# Stepwise replacements in a minibinder against a phage tail assembly protein

The target was a phage tail assembly protein from Rhodobacterales.

Target sequence: MTRLIQPIHRGETVIAEVAVRKPDTGAMRGLKLTDVLQMDVNSMVRLLPRVTEPALMPSEVEALELPDLLALSSEVVGFFMTAEQIRQERATLQ

Starting binder: SEEKRKKILRLLEAEEKLVDTFIRLAKILIELSKEEVEEVFEEEEELDEEERREKVERIIRSYNRSMIANLANMMKWLEKFEKQIEEVLEEED

The predicted pose of the binder on its target:
């Protein structure tokens, strides 16, 4: 669980903590792992809604305070920060 | 103000996390480049020296391009943080 510095307000509902799960193949649809590993902001706006609990809307990801966006993006990247995963990604690009 | 101080410190702490994340990625890329170069030299006498040189050059160039791309994205993030810090410093107390 990542605690948001700036909670998200959906009317009366307040989202203050967000869990990030490892993206599966479906969550990565239309995305490149190399862009995700580079923490490309546009890729994070598309990916985070698919892997957050509660699921964030793309507009909510775009509105995140910068430290919150970085914290969630770093969690996603962390799932792929192994030699095996990066080796597999690079083999696909060759 | 105290609010400004808290905001700036949060931004600097996030920058520390950013740098740590990109450094960890760079270290993995370097580790992989070492493994791939080692494999080329372990590929026995089947390769002549010209083929071996070309394979090593391709490996090094490929990993360096990846590290350069990662650094470019880290610089984009640092520019975002710099801009945010400047905006916080310009806020009215």
């Amino acid at each position: 669980m990542t605690r948001l510095i700036q909670p998200i307000h959906r009317g009366e509902t307040v989202i203050a903590e967000v869990a990030v799960r490892k993206p599966d193949t479906g969550a990565m649809r239309g995305l490149k792992l190399t862009d995700v590993l580079q923490m490309d902001v546009n890729s994070m706006v598309r990916l985070l809604p698919r892997v957050t609990e509660p699921a964030l809307m793309p507009s909510e990801v775009e509105a995140l305070e910068l430290p919150d966006l970085l914290a969630l993006s770093s969690e996603v990247v962390g799932f792929f920060m192994t030699a095996e995963q990066i080796r597999q990604e690079r083999a696909t690009l060759q | 103000s105290e609010e400004k101080r808290k905001k700036i410190l949060r931004l600097l702490e996030a920058e520390e996390k950013l740098v740590d994340t990109f450094i960890r990625l760079a270290k993995i890329l370097i580790e992989l480049s070492k493994e791939e170069v080692e494999e080329v030299f372990e590929e026995e006498e089947e390769l002549d020296e010209e083929e071996r040189r070309e394979k090593v050059e391709r490996i090094i160039r490929s990993y360096n391009r990846s590290m350069i791309a990662n650094l470019a994205n880290m610089m984009k993030w640092l520019e975002k943080f710099e801009k945010q810090i400047e905006e916080v410093l310009e806020e009215e107390d």

All structures and binding changes described here were predicted by a computational model, not observed in experiments.

## Design 1

Per the model, replacing F with E at binder position 22 and Y with E at position 63 moved binding downward. F22 had packed against target Q38 and M39, and Y63 against target R90. E22 only grazed its partners, and E63 formed no lasting contact despite a charge complementary to arginine. The starting binder remained the current lead.

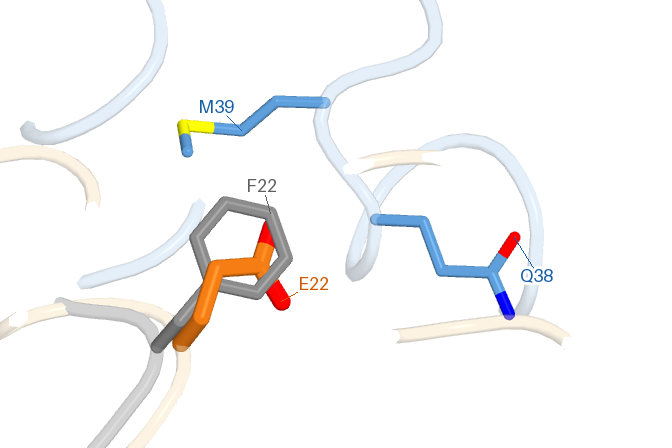
F to E at position 22 near target Q38 and M39, with the old side chain gray, the new one orange and target residues blue. These views use one predicted model apiece and draw its polar contacts as dashes; the description keeps to bonds found in a majority of the models.

## Design 2

Introducing L to R at position 18 and I to F at position 28 gave far looser predicted binding. L18 had rested on target L70, and I28 on target M81, T82, A83 and I86. No reliable complex emerged, so a buried charge and an oversized ring were only possible explanations. Neither was kept.

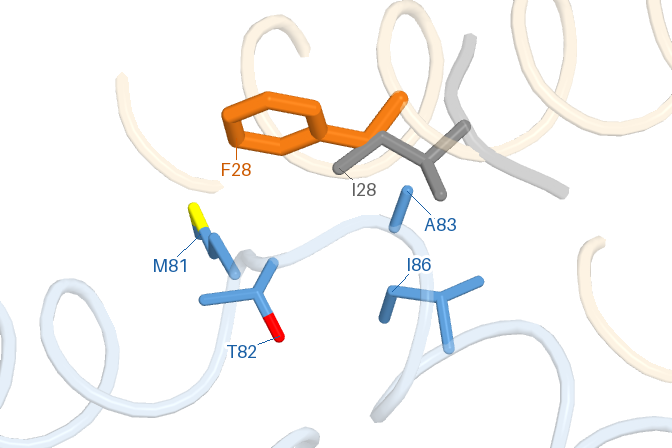
I to F at position 28, with target M81, T82, A83 and I86.

## Design 3

A to M at position 14 with A to L at position 69 seemed to diminish modelled affinity greatly. M14 retained alanine's contact with target P67 and added target L70 and A71, while position 69 still only brushed target Q38. These contacts did not explain the loss, and the pair was dropped.

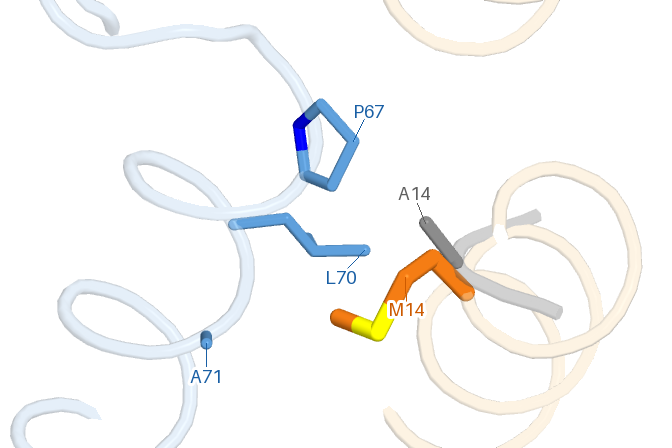
A to M at position 14, with target P67, L70 and A71.

## Design 4

For R to K at position 24 and L to F at position 32, the predicted outcome was a loss of affinity. K24 still met target M81, but F32 traded leucine's packing on target I86 and R87 for R90. Binder I28 also lost target T82 and A83, suggesting that the ring disturbed nearby packing. The current lead stood.

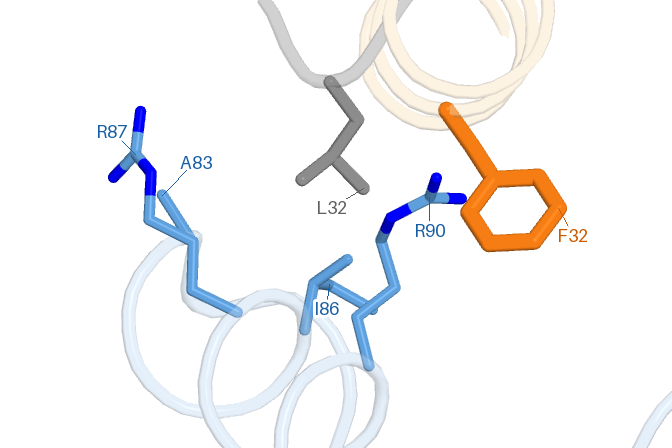
L to F at position 32, with target A83, I86, R87 and R90.

## Design 5

After L to Q at position 18 and F to M at position 22, computed binding fell steeply. The original residues had covered target L70, Q38 and M39, and the model could not place the variant reliably. Polar glutamine may have been a poor partner for the target leucine, though its effect was not isolated. Both replacements were discarded.

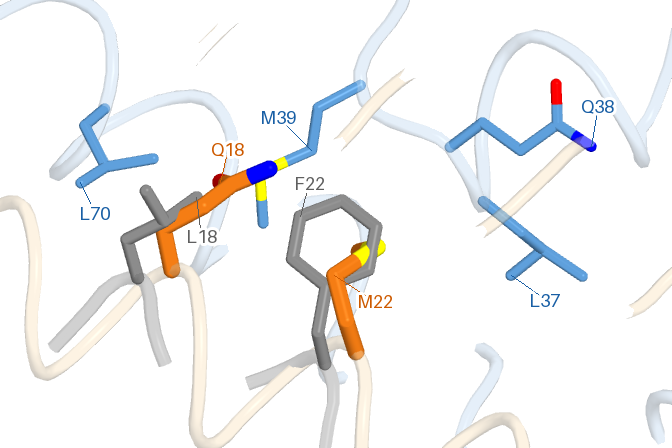
F to M at position 22 and L to Q at position 18, with target Q38, M39 and L70.

## Design 6

With W to V at position 77 and F to Y at position 81, the model showed much looser binding and no dependable arrangement. W77 had hydrogen-bonded to the backbone of target M39 and packed against target M39, V41, L66, L69 and L70; F81 had shared L66 and L70. Valine, small and lacking a side-chain donor, probably could not fill tryptophan's role. The current lead stayed.

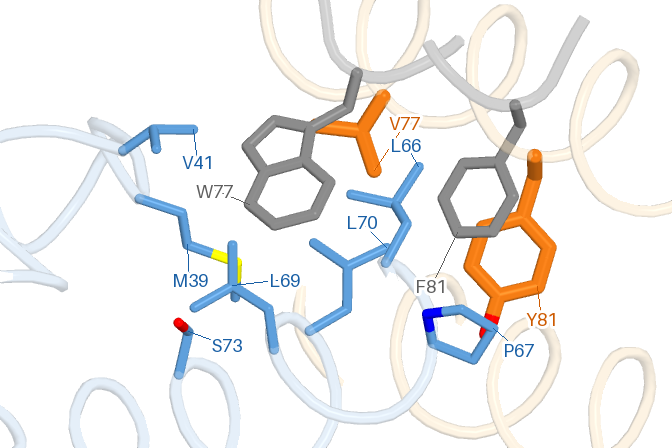
W to V at position 77 and F to Y at position 81, with target M39, V41, L66, L69 and L70.

## Design 7

K to Y at position 17 with Y to Q at position 63 appeared to diminish predicted affinity. Y17 kept target L70 and added S74, but Q63 gave up tyrosine's packing on target R90, and binder S62 lost its hydrogen bond to that arginine. Those losses may have outweighed the gain, and the design was set aside.

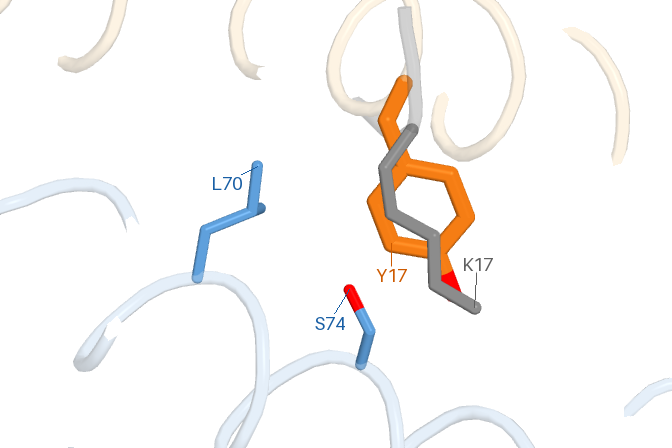
K to Y at position 17, with target L70 and S74.

## Design 8

For R to T at position 24 and W to N at position 77, the prediction was a large loss of affinity. R24 had leaned on target M81, and the variant's contacts were too uncertain to read. Asparagine can donate a hydrogen bond but presumably could not cover the hydrophobic patch beneath tryptophan. Neither replacement advanced.

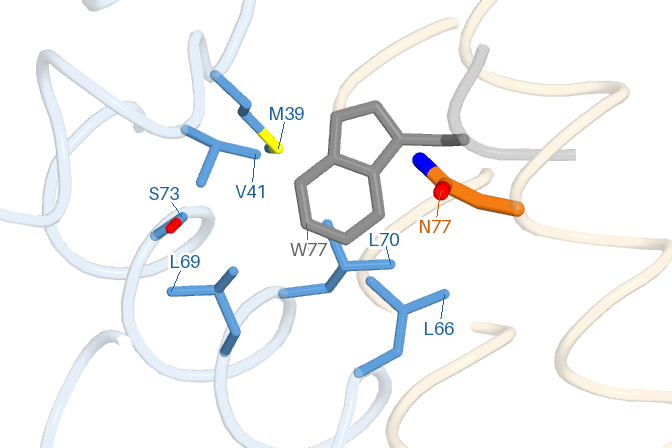
W to N at position 77, with target M39, V41, L66, L69 and L70.

## Design 9

Per the model, K to L at position 17 and N to S at position 64 moved binding neither clearly up nor down. L17 kept target L70 and added S74, while position 64 made no stable contact either way. Gains and losses elsewhere may have balanced. The current lead was retained.

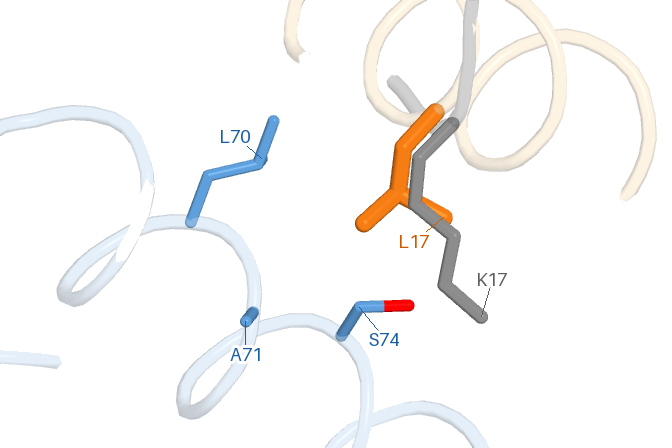
K to L at position 17, with target L70, A71 and S74.

## Design 10

Introducing L to A at position 25 and S to Q at position 62 produced far looser computed binding. Alanine scarcely reached target L37 and M81, where leucine had packed, and probably left a gap. Q62 lost serine's hydrogen bond to target R90. Despite a new salt bridge from binder E36 to that arginine, the design was dropped.

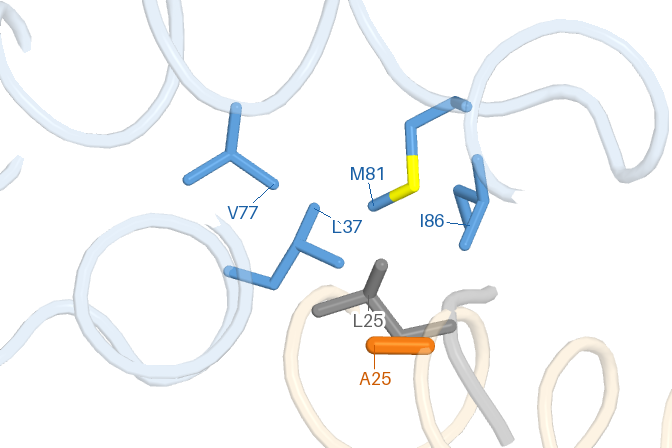
L to A at position 25, with target L37, V77, M81 and I86.

## Design 11

R to I at position 24 with W to L at position 77 seemed to cut predicted affinity sharply, leaving no trustworthy complex. Leucine is hydrophobic but lacks tryptophan's broad ring and its donor for the target M39 backbone. Hydrophobicity alone may not have sufficed, although losing binder R24 could also have mattered. Neither was kept.

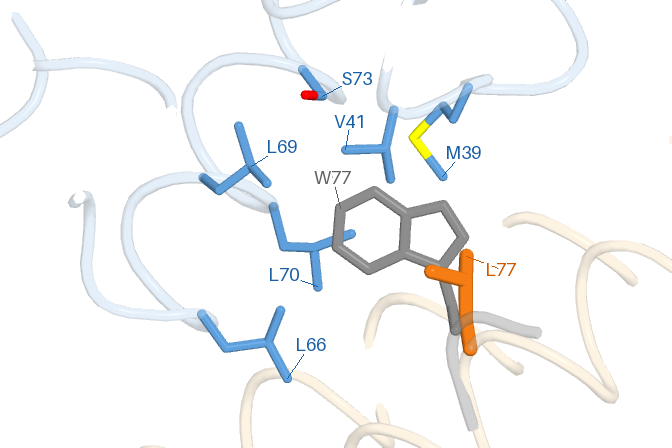
W to L at position 77, laid onto the earlier design's pose, with target M39, V41, L66, L69 and L70.

## Design 12

For S to D at position 66 and N to S at position 70, the predicted outcome was a gain of affinity. D66 turned serine's hydrogen bond with target R90 into a salt bridge, while position 70 still only skimmed target Q38. Charge pairing was a plausible cause, though the replacements were not tested separately. This design became the current lead.

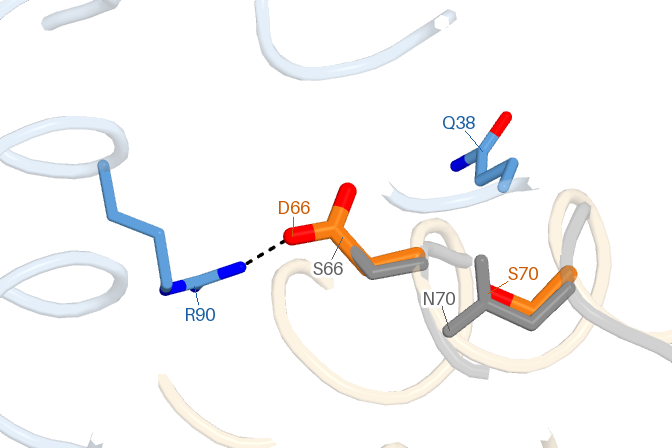
S to D at position 66 and N to S at position 70, with target Q38 and R90.

## Design 13

After F to D at position 22 and F to R at position 81, modelled binding dropped far below the current lead's, and no convincing placement was found. The rings had covered target Q38, M39, L66 and L70. Burying charges on this mostly nonpolar surface would likely strip them of water with little compensation. Both were discarded.

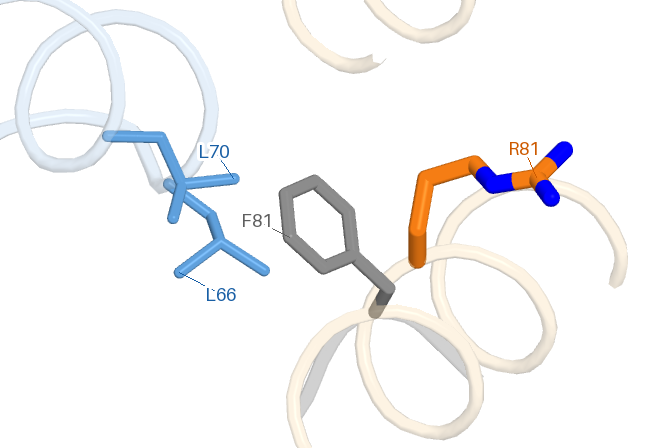
F to R at position 81, with target L66 and L70.

## Design 14

With L to Y at position 25 and A to S at position 69, the model showed tighter binding. In the current lead, L25 had packed only on target M81; the larger tyrosine spanned target L37, Q38, M81 and I86. The S69 hydroxyl hydrogen-bonded to target Q38, which alanine had hardly reached. Either could have helped, and both were carried forward.

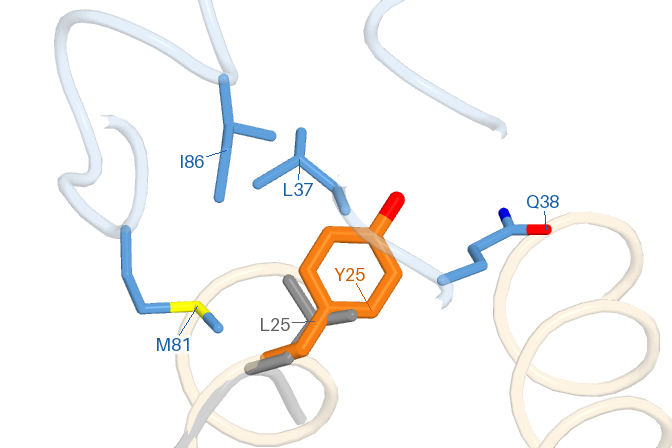
L to Y at position 25, with target L37, Q38, M81 and I86.

## Design 15

R to W at position 24 with Y to V at position 25 appeared to diminish computed affinity severely. W24 preserved the contact with target M81, but V25 exchanged tyrosine's broad packing for glancing contacts with target L37 and V77. As with alanine, a short side chain probably underfilled this site. The current lead stood.

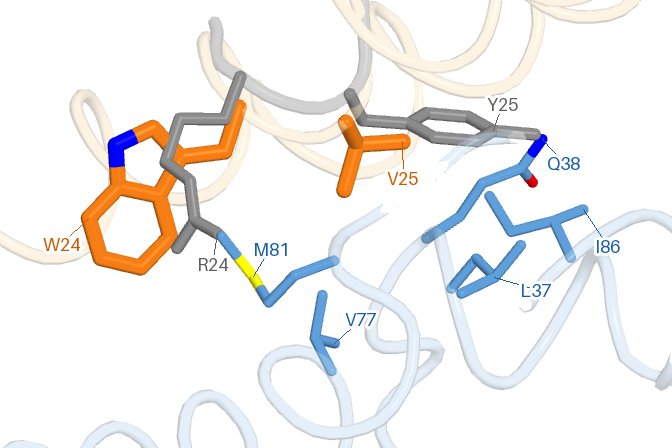
Y to V at position 25 and R to W at position 24, with target L37, Q38, V77, M81 and I86.

## Design 16

For L to Y at position 18 and L to F at position 29, the prediction was a large loss of affinity. Y18 kept target L70 and added M39, while position 29 remained at the fringe of target I86 and R90. Binder S62 and D66 lost their bonds to target R90 as binder E36 gained one, suggesting that added bulk shifted the interface. Neither replacement advanced.

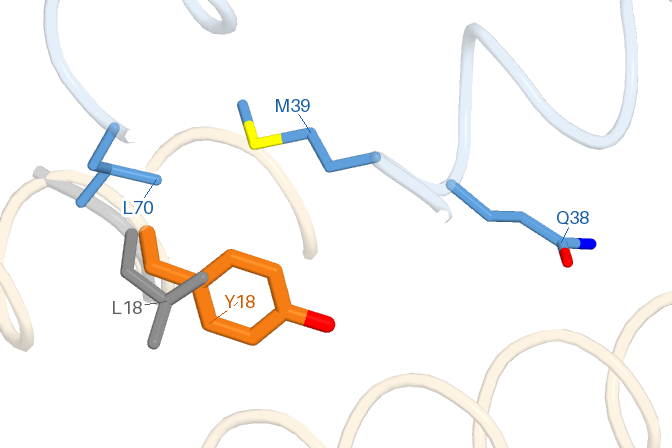
L to Y at position 18, with target Q38, M39 and L70.

## Design 17

Per the model, binding after F to Y at position 22 and S to A at position 70 held about level. A70 packed against target Q38 as serine had, while Y22 lost steady contact with target Q38 and M39. The contacts did not explain why this cost so little. The current lead stayed.

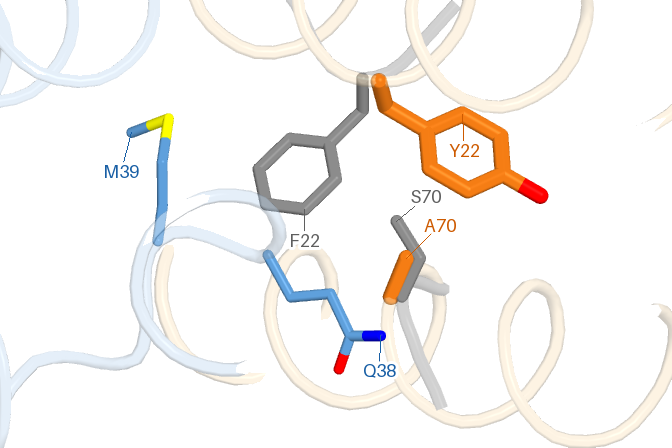
S to A at position 70 and F to Y at position 22, with target Q38 and M39.

## Design 18

Introducing T to V at position 21 and K to M at position 80 gave tighter predicted binding. V21 still met target M39, with a methyl in place of threonine's hydroxyl. M80 kept target L66 and added V41, and binder Y25 gained a hydrogen bond to target Q38. Both replacements plausibly suited their nonpolar surroundings, and together they entered the current lead.

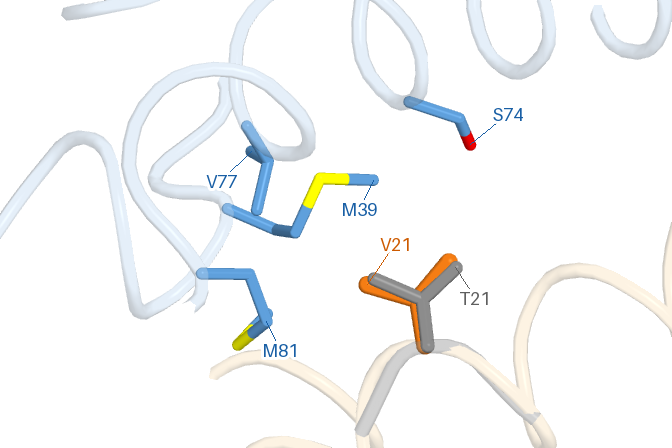
T to V at position 21, with target M39, S74, V77 and M81.

## Design 19

L to F at position 29 with E to L at position 31 seemed to diminish modelled affinity. F29 packed against target I86, which leucine had only brushed, and position 31 still hardly met target A83. The contacts offered no clear cause, and the pair was dropped.

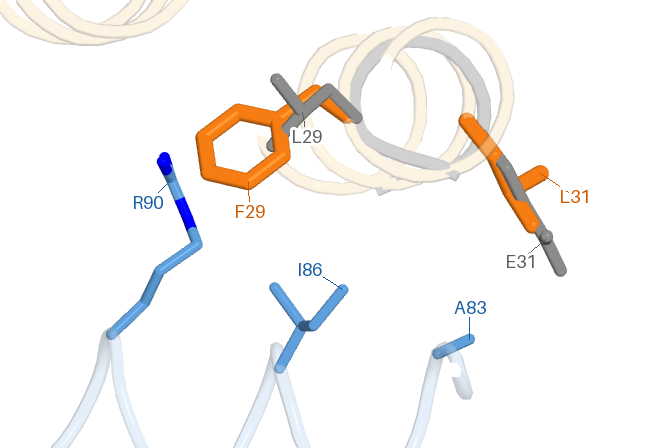
L to F at position 29 and E to L at position 31, with target A83, I86 and R90.

## What the target wants from a binder

Design 18 was the best overall, with far better predicted binding than the start. It carried the new residues V21, Y25, D66, S69, S70 and M80.

Final binder: SEEKRKKILRLLEAEEKLVDVFIRYAKILIELSKEEVEEVFEEEEELDEEERREKVERIIRSYNRDMISSLANMMKWLEMFEKQIEEVLEEED

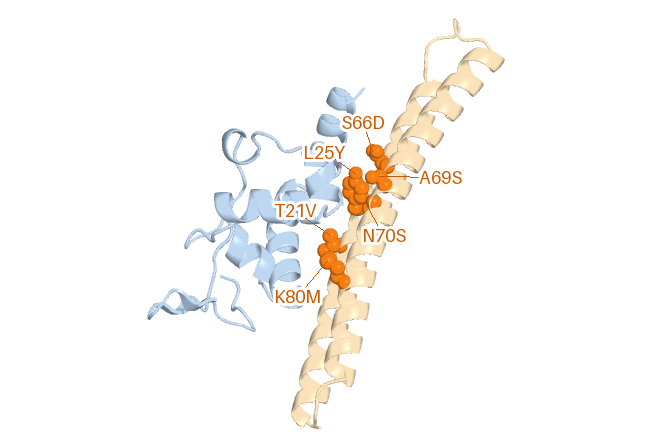
The final complex, with the target pale blue, the binder pale orange and side chains that differ from the start as orange spheres.

The predictions favored hydrophobic cover for target M39, V41, L66 and L70, supplied by binder L18, V21, F22, W77, M80 and F81, with the tryptophan also bonding to the target backbone. They favored a large side chain such as tyrosine at binder position 25, with aliphatic I28 and L32 against the target stretch from M81 to R87. Polar residues fitted where they had partners: binder S62, Y63 and acidic D66 around target R90, and binder S69 and N73 at target Q38.

The predictions disfavored designs that shrank binder position 25 or 77, replaced L18 or Y63, put charge at 22 or 81, or added bulk at 14, 28, 29 or 32. Because replacements always came in pairs, these single-position preferences remained inferences.